The target, an ABM domain-containing protein from Gammaproteobacteria, poses a mixed chemical problem. Its site spans helices and strands, with oily side chains lying among acidic and amide groups. A nanobody must cover the former without leaving the latter cut off from water and short of partners. Every statement about binding here comes from a predicted interface score, and the structures too are computed rather than measured.

Target sequence: MSNQVFNTVKVQAAPGCSDELGKQLQKIVDTLRELPGCDSYMVDRCPEDDTRWTVSAHWQSEAAMQAHFNCPEVQGFIGLIDSRLANAVDFNSFPIV

Starting nanobody: QVQLVETGGGLVQPGGSLRLSCAASGFTMGLKLMGWARQVPGKGLEWVSYIFLGSPLGYQSSVKGRFTISRDNAKSTVYLQMNSLKPEDTAVYYCARGTGRFTPDLTLSDLEYWGQGTQVTVSS

Computed backbone of the complex, before any changes:
Amino acid sequence: MSNQVFNTVKVQAAPGCSDELGKQLQKIVDTLRELPGCDSYMVDRCPEDDTRWTVSAHWQSEAAMQAHFNCPEVQGFIGLIDSRLANAVDFNSFPIV
Amino acid sequence: QVQLVETGGGLVQPGGSLRLSCAASGFTMGLKLMGWARQVPGKGLEWVSYIFLGSPLGYQSSVKGRFTISRDNAKSTVYLQMNSLKPEDTAVYYCARGTGRFTPDLTLSDLEYWGQGTQVTVSS
């Protein structure tokens, strides 16, 4: 069966912050994309609600995906709450581990 | 199955210290909010502290500066170091797991799995 290994980060922009949020998300993702075993890391704005963003990444292995969660650059997503650019950040992965 | 098992409770004198441990199984802690809550006698359940990705997210005001939350993802364990304990800290302490969702205002409703609890008694 397919060995789909991926993670998502769904982010809700704070009022008036969606454009700046998108810029910061792209900066974070540009760094993470270079990590070992990363097939893709992408930032997409929701077409129905321009205050919502989805970041998605696909990995060559579960080990590579899990290792990247320990990298300091992943803390950048939490920093979006501290900097008041985001009101919610929601992490998920597959397989669910 | 998701399981959370707390250890390290006990009887301690005021001013003393305890370190609580929470062993997690059935999931990988890395993307999950983890935290501690306590059931104080005669009062409701209250949050104590939360942690995500190795970063403490906050402490209840009555414990700030005295308690420290930490986690070791490789050992699937969350810790609560409790210093300068007071009689008011007497409670059953629960380890809990939330989702991977964060907001500025985390509450007990953000926690979805709970351990069995460990008794901490602070008394002369």

Numbering runs sequentially along each chain and follows no antibody scheme. Target residues are identified as such, and all others belong to the nanobody, whose binding loops are CDR1, CDR2 and CDR3.

## Candidate 1

Q: What is the effect of lysine in place of Ser55, aspartate in place of Ser109 and tyrosine in place of Asp110?

A: The combination is predicted to be neutral, so the starting design stays. In CDR2, Ser55 hydrogen-bonds to target Gln75, whereas lysine rests against it, perhaps an even trade. The two CDR3 positions make no lasting contact with the target before or after.

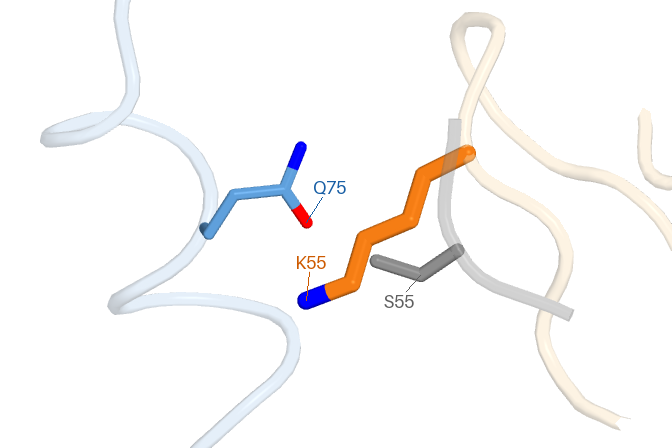
Lysine in place of Ser55 beside target Gln75, with the old side chain gray, the new one orange and the target residue blue. These views use one predicted model apiece and draw its polar contacts as dashes; the text goes by what most predictions agree on, which may be fewer bonds.

## Candidate 2

Q: How does phenylalanine in place of Leu53, in CDR2, compare?

A: Predicted affinity is about the same, and leucine stays. The ring keeps the contacts with target Ile78 and Phe91 and also meets target Phe69, Val74 and Gln75, but a backbone hydrogen bond to that glutamine disappears. The gain and loss may cancel.

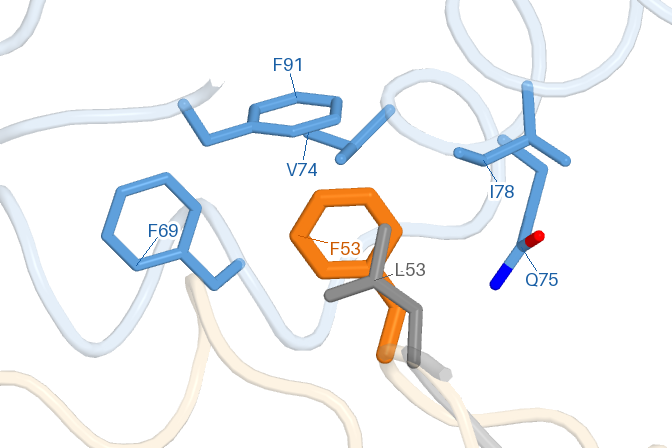
Phenylalanine in place of Leu53, with target Phe69, Val74, Gln75, Ile78 and Phe91.

## Candidate 3

Q: What follows from tyrosine in place of Phe102, in CDR3?

A: This mutation is predicted to boost binding and is carried forward. The backbone hydrogen bond to target Val89 persists, while the ring stays on target Ile78 and exchanges target Phe91 for Ile81 and Val89. The added hydroxyl may favor this different seating. Framework Asn73 also gains a hydrogen bond to target Asn70.

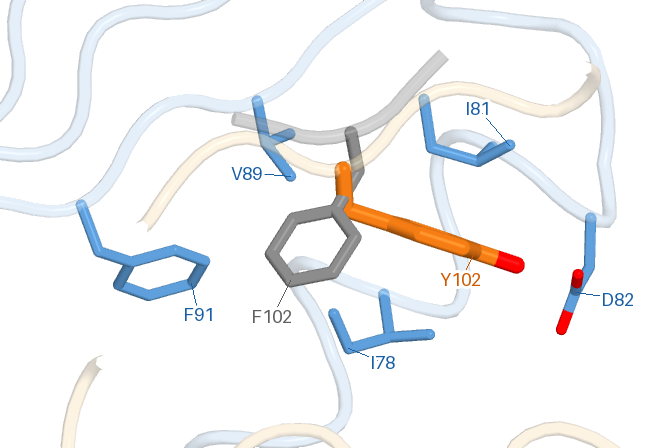
Tyrosine in place of Phe102, with target Ile78, Ile81, Val89 and Phe91.

## Candidate 4

Q: What happens with asparagine in place of Gly26, glutamine in place of Leu53 and leucine in place of Arg101?

A: Predicted affinity decreases, and none is kept. Leu53 lies against target Phe69, Ile78 and Phe91, whereas polar glutamine only grazes target Phe69 and Asn70. Leu101 still meets target Asp90 but offers no complementary charge, and position 26 loses a faint contact with target Val97. Lost hydrophobic packing is a plausible cause, though no mutation is isolated.

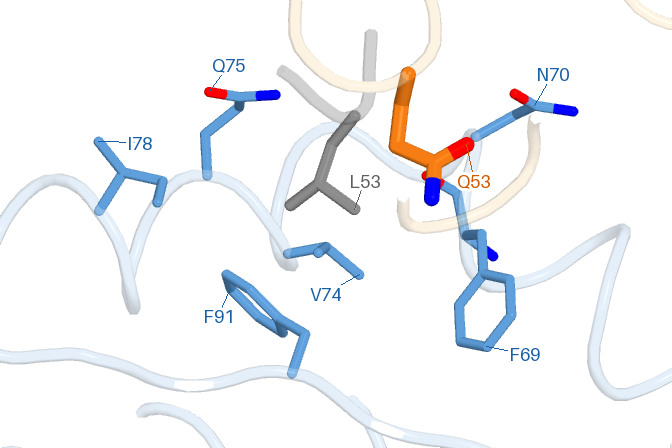
Glutamine in place of Leu53, with target Phe69, Asn70, Ile78 and Phe91.

## Candidate 5

Q: How does the design fare with phenylalanine in place of Leu31, arginine in place of Phe52 and asparagine in place of Gly54?

A: It is a better predicted binder and becomes the best design so far. In CDR1, Phe31 presents a broader surface to the same target residues, Phe69, Phe91, Asn92 and Ser93. In CDR2, Arg52 leaves target Phe91, stays on target Ile78 and forms a salt bridge with target Asp82. Asn54 hydrogen-bonds to the backbone of target Asn70, where glycine made only glancing contacts nearby. Together these apparently outweigh losses such as Ser55's bond to target Gln75.

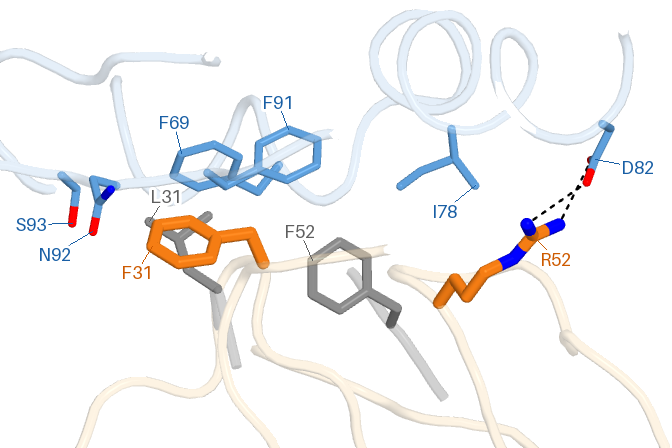
Phenylalanine in place of Leu31 and arginine in place of Phe52, with target Phe69, Ile78, Asp82 and Phe91.

## Candidate 6

Q: What does isoleucine in place of Tyr102 do?

A: It is predicted to be deleterious, so tyrosine stays. Both residues touch target Ile78 and Phe91 and pair with the backbone of target Val89, but the bridge from Arg52 to target Asp82 is lost. A smaller, branched side chain may fill this space less well than a ring.

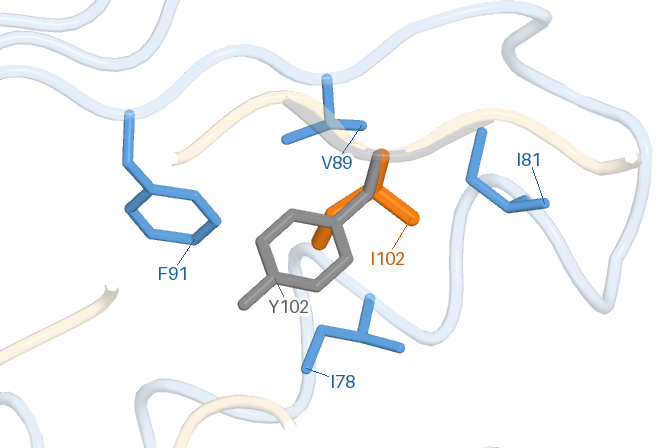
Isoleucine in place of Tyr102, with target Ile78, Ile81, Val89 and Phe91.

## Candidate 7

Q: What is the result of leucine in place of Gly30, in CDR1?

A: Predicted affinity decreases sharply, and the candidate is set aside. Glycine skims target Gln66 and Phe69, while leucine settles against the latter. The contacts do not explain the drop.

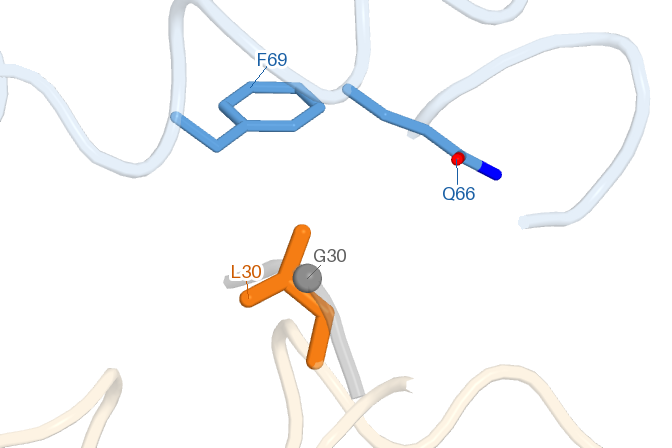
Leucine in place of Gly30, with target Gln66 and Phe69.

## Candidate 8

Q: How does leucine in place of Phe31 compare with the best design so far?

A: It is far inferior by the score, so Phe31 stays. Leucine retains target Phe69, Asn92 and Ser93 but no longer reaches target Phe91. This reversal isolates one mutation from candidate 5 and suggests that the ring contributes by spanning both target phenylalanines.

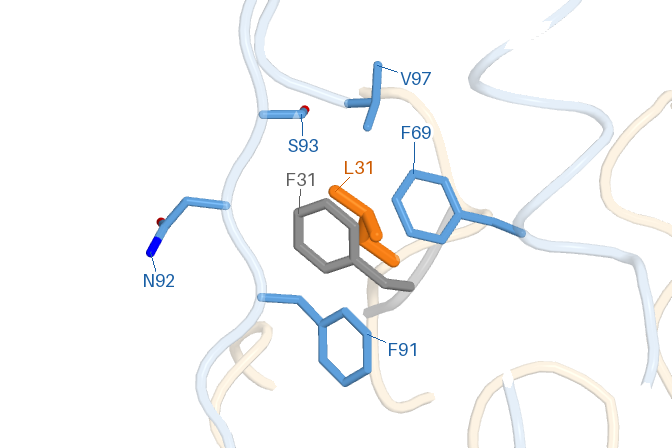
Leucine in place of Phe31, with target Phe69, Phe91, Asn92 and Ser93.

## Candidate 9

Q: What happens when leucine in place of Gly30 is combined with leucine in place of Arg52?

A: The pair is predicted to be beneficial, and both are carried forward. Leu52 gives up the salt bridge to target Asp82 and covers target Phe91 as well as Ile78. Leu30 now lies against target Met65, Gln66 and Phe69, and Phe31 gains target Asn7 and Met65. Leu53 shifts from target Val74, Gln75 and Ile78 to Phe69.

Only position 52 separates this design from candidate 7, so leucine is favored over arginine there when Leu30 is present. It may let the loops settle in a way that accommodates the extra bulk in CDR1.

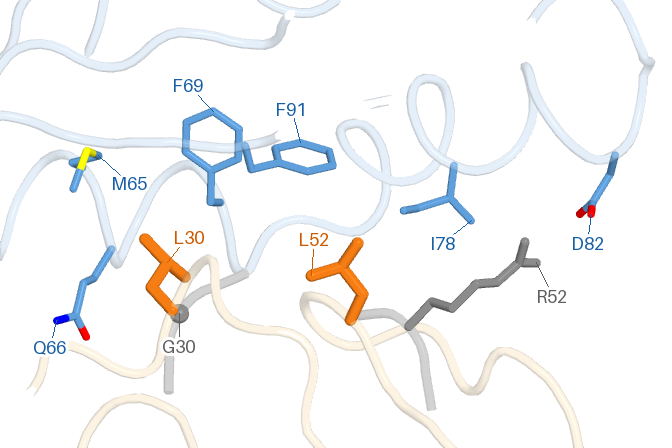
Leucine in place of both Arg52 and Gly30, with target Met65, Gln66, Phe69, Ile78, Asp82 and Phe91.

## Candidate 10

Q: What is the effect of tyrosine in place of Phe31?

A: It is predicted to diminish binding and is not kept. Tyrosine hydrogen-bonds to the side chain and backbone of target Ser93 but loses target Asn7 and Met65. Leu30 also leaves that methionine, and Asn54 loses its bond to target Asn70. Satisfying the hydroxyl seems to cost more in fit than it returns.

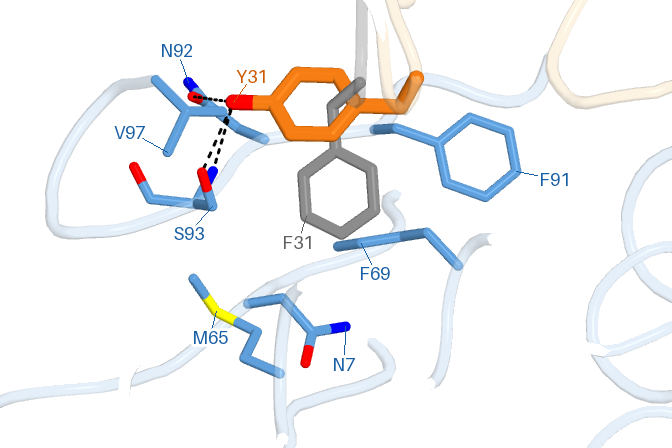
Tyrosine in place of Phe31, with target Asn7, Met65, Phe69, Phe91 and Ser93.

## Candidate 11

Q: How does isoleucine in place of Gly100, in CDR3, fare?

A: This candidate is a much poorer predicted binder, so glycine stays. Isoleucine touches target Asp90, but the backbone hydrogen bond to target Phe91 is gone, and CDR1 loses some packing. A bulky side chain probably obstructs close approach to the target strand.

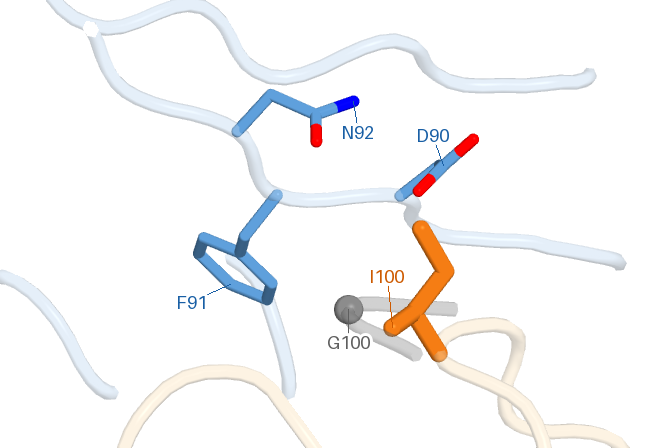
Isoleucine in place of Gly100, with target Asp90, Phe91 and Asn92.

## Candidate 12

Q: What follows from aspartate in place of Leu30 and lysine in place of Arg101?

A: The pair is inferior by the score and is dropped. Asp30 keeps target Gln66 and Phe69, but both it and Phe31 lose target Met65. Lys101 preserves a positive charge against target Asp90. A carboxylate beside hydrophobic residues looks the likelier problem, although the two effects are not separated.

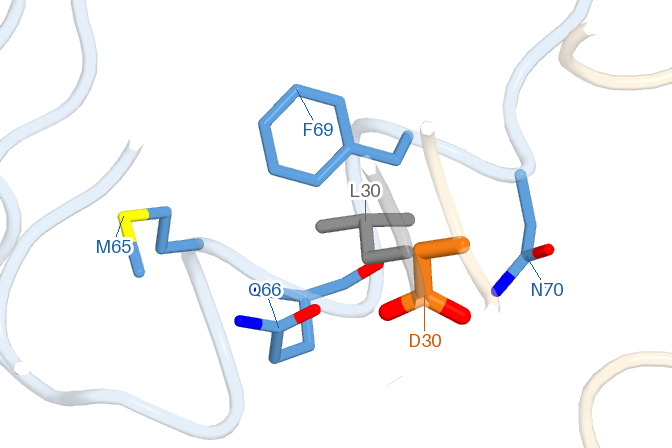
Aspartate in place of Leu30, with target Met65, Gln66 and Phe69.

## Candidate 13

Q: What does valine in place of Leu52 do?

A: It is predicted to diminish binding greatly, and leucine remains. Both residues touch target Ile78 and Phe91, so contacts alone give no explanation. Valine is shorter and branches nearer the backbone, which may make a looser fit.

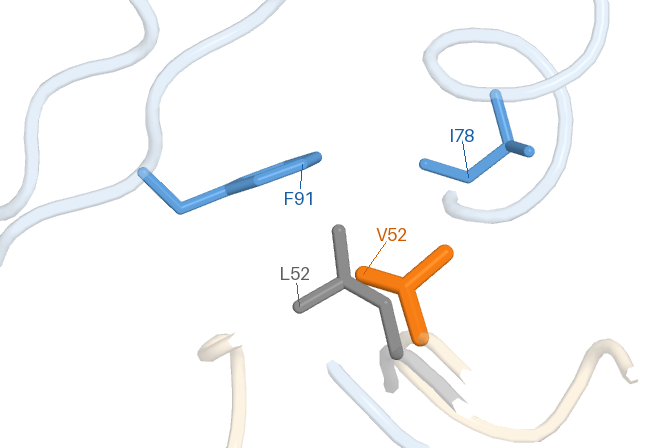
Valine in place of Leu52, with target Ile78 and Phe91.

## Candidate 14

Q: What is the result of phenylalanine in place of Leu57, in CDR2?

A: Predicted affinity decreases steeply, so the mutation is left behind. Leucine hardly reaches target Ile78, whereas the ring presses on it. Meanwhile Ser55 loses that residue and Tyr102 loses its packing against target Val89, which suggests that the ring crowds an occupied surface.

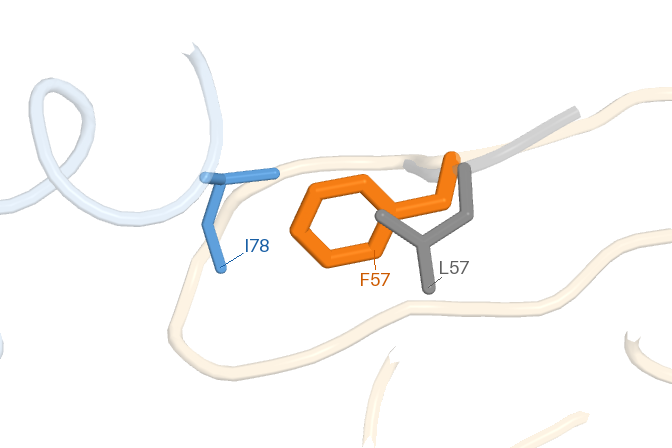
Phenylalanine in place of Leu57, with target Ile78.

## Candidate 15

Q: How does valine in place of Arg101 compare?

A: It gives a poorer predicted binder, and arginine stays. Valine still touches target Asp90 but cannot complement its charge. Gly100 loses its backbone bond to target Phe91 and Tyr102 its packing on target Val89, so the mutation may also disturb how CDR3 lies along the strand.

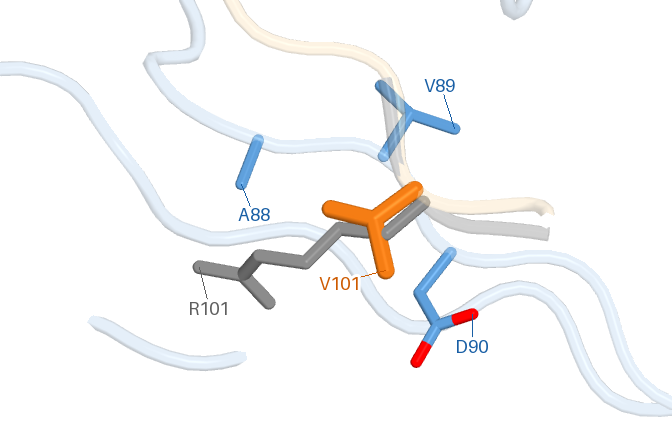
Valine in place of Arg101, with target Ala88, Val89 and Asp90.

## Candidate 16

Q: What happens with arginine in place of Thr28, leucine in place of Phe31 and arginine in place of Ser55?

A: The set is predicted to be neutral, and the best design so far stands. In CDR1, Arg28 replaces a hydrogen bond to target Glu62 with a salt bridge. Arg55 keeps target Ile78, adds target Gln75 and bridges to target Asp82. Leu31 loses target Asn7 and Met65. The new charge pairs may offset the missing ring, but neither arginine is tested alone.

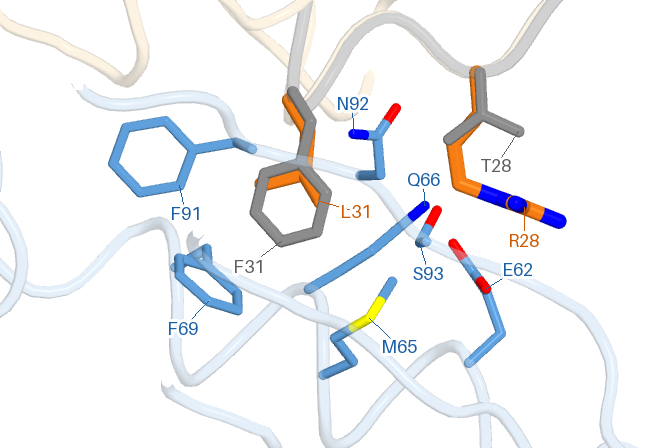
Leucine in place of Phe31 and arginine in place of Thr28, with target Glu62, Met65, Phe69 and Phe91.

## Candidate 17

Q: What is the effect of glutamate in place of Thr28, aspartate in place of Gly100 and tryptophan in place of Tyr102?

A: The combination is predicted to be strongly deleterious and is discarded. The complex cannot be modelled reliably, so the new contacts are unknown. Judging from the old ones, Glu28 might repel target Glu62, Asp100 might disrupt pairing with target Phe91, and tryptophan might crowd target Ile78, Ile81 and Val89.

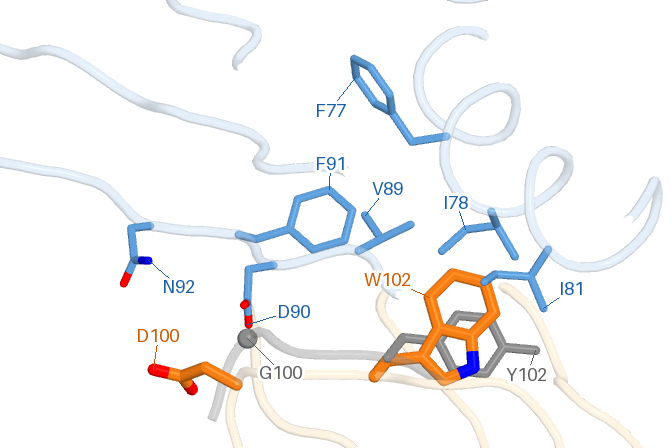
Tryptophan in place of Tyr102 and aspartate in place of Gly100, with target Ile78, Ile81, Val89, Asp90 and Phe91.

## Candidate 18

Q: How does the design fare with proline in place of Ser55 and arginine in place of Tyr102?

A: By the score it is far inferior, and neither mutation is kept. No dependable bound arrangement emerges, so any reason is tentative. Proline could distort CDR2 where serine meets target Ile78, and arginine brings a charge to the hydrophobic patch that tyrosine covers.

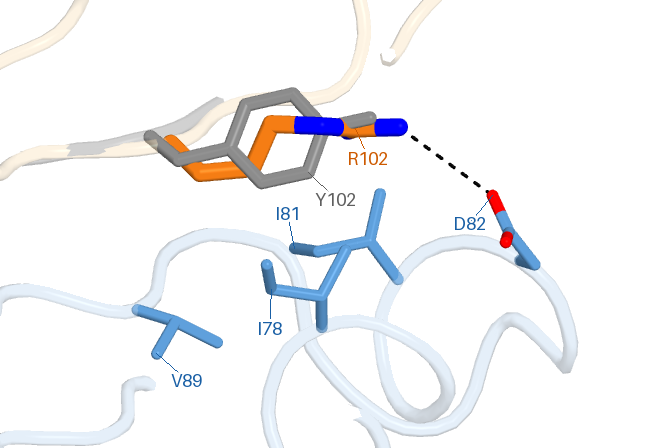
Arginine in place of Tyr102, with target Ile78, Ile81, Asp82 and Val89.

## Candidate 19

Q: What does histidine in place of Gly100 do?

A: Predicted affinity decreases greatly, and glycine is retained. Histidine keeps the backbone bond to target Phe91 and adds contacts with target Asp90 and Asn92, yet Ser55 leaves target Ile78 and Tyr102 loses packing on target Val89. Since isoleucine and histidine share an outcome whether or not that bond survives, bulk itself seems to be the difficulty.

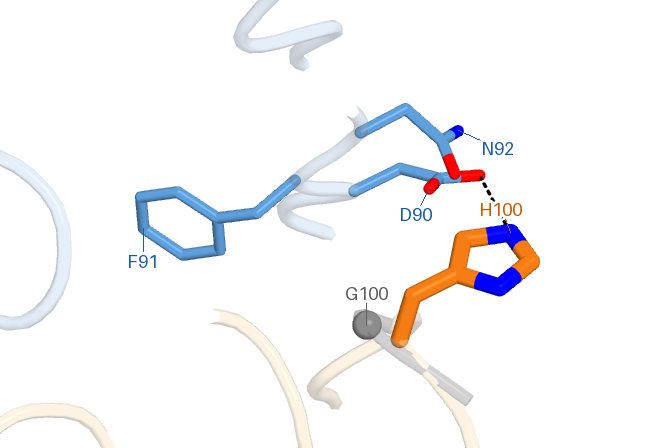
Histidine in place of Gly100, with target Asp90, Phe91 and Asn92.

## What this target wants

The best design overall is candidate 9, a far better predicted binder than the start. It carries leucine in place of Gly30, phenylalanine in place of Leu31, leucine in place of Phe52, asparagine in place of Gly54 and tyrosine in place of Phe102.

Final sequence: QVQLVETGGGLVQPGGSLRLSCAASGFTMLFKLMGWARQVPGKGLEWVSYILLNSPLGYQSSVKGRFTISRDNAKSTVYLQMNSLKPEDTAVYYCARGTGRYTPDLTLSDLEYWGQGTQVTVSS

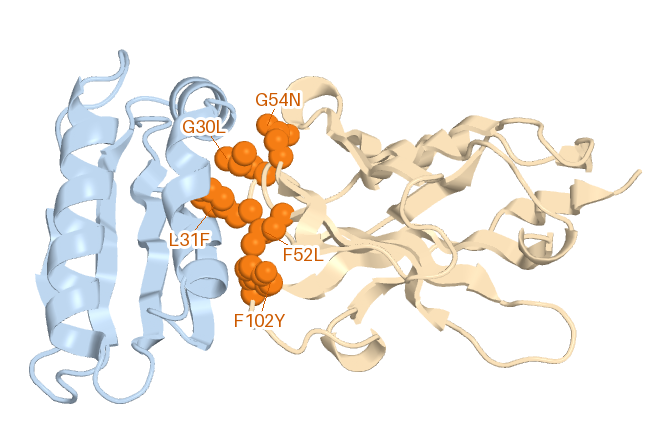
The whole final complex, with the target pale blue, the nanobody pale orange and the side chains that differ from the start as orange spheres.

The predictions favor closely fitted hydrophobic cover for target Met65, Phe69, Ile78 and Phe91: phenylalanine at nanobody position 31, leucine at 30 provided 52 is also leucine, and leucine or possibly phenylalanine at 53. Along the target strand, they favor glycine at 100, arginine at 101 beside target Asp90, and tyrosine at 102, with 100 and 102 pairing backbone to backbone with the target. Polar contacts complete the modelled interface, from Thr28 to target Glu62 and from Asn54 and Asn73 to target Asn70, though their separate contributions are untested.

The predictions disfavor bulk at 100, phenylalanine at 57, valine at 52 or 101, isoleucine at 102, and tyrosine or an uncompensated leucine at 31. On this surface, an extra contact or hydrogen bond appears to be worth little if it unseats the packing around it.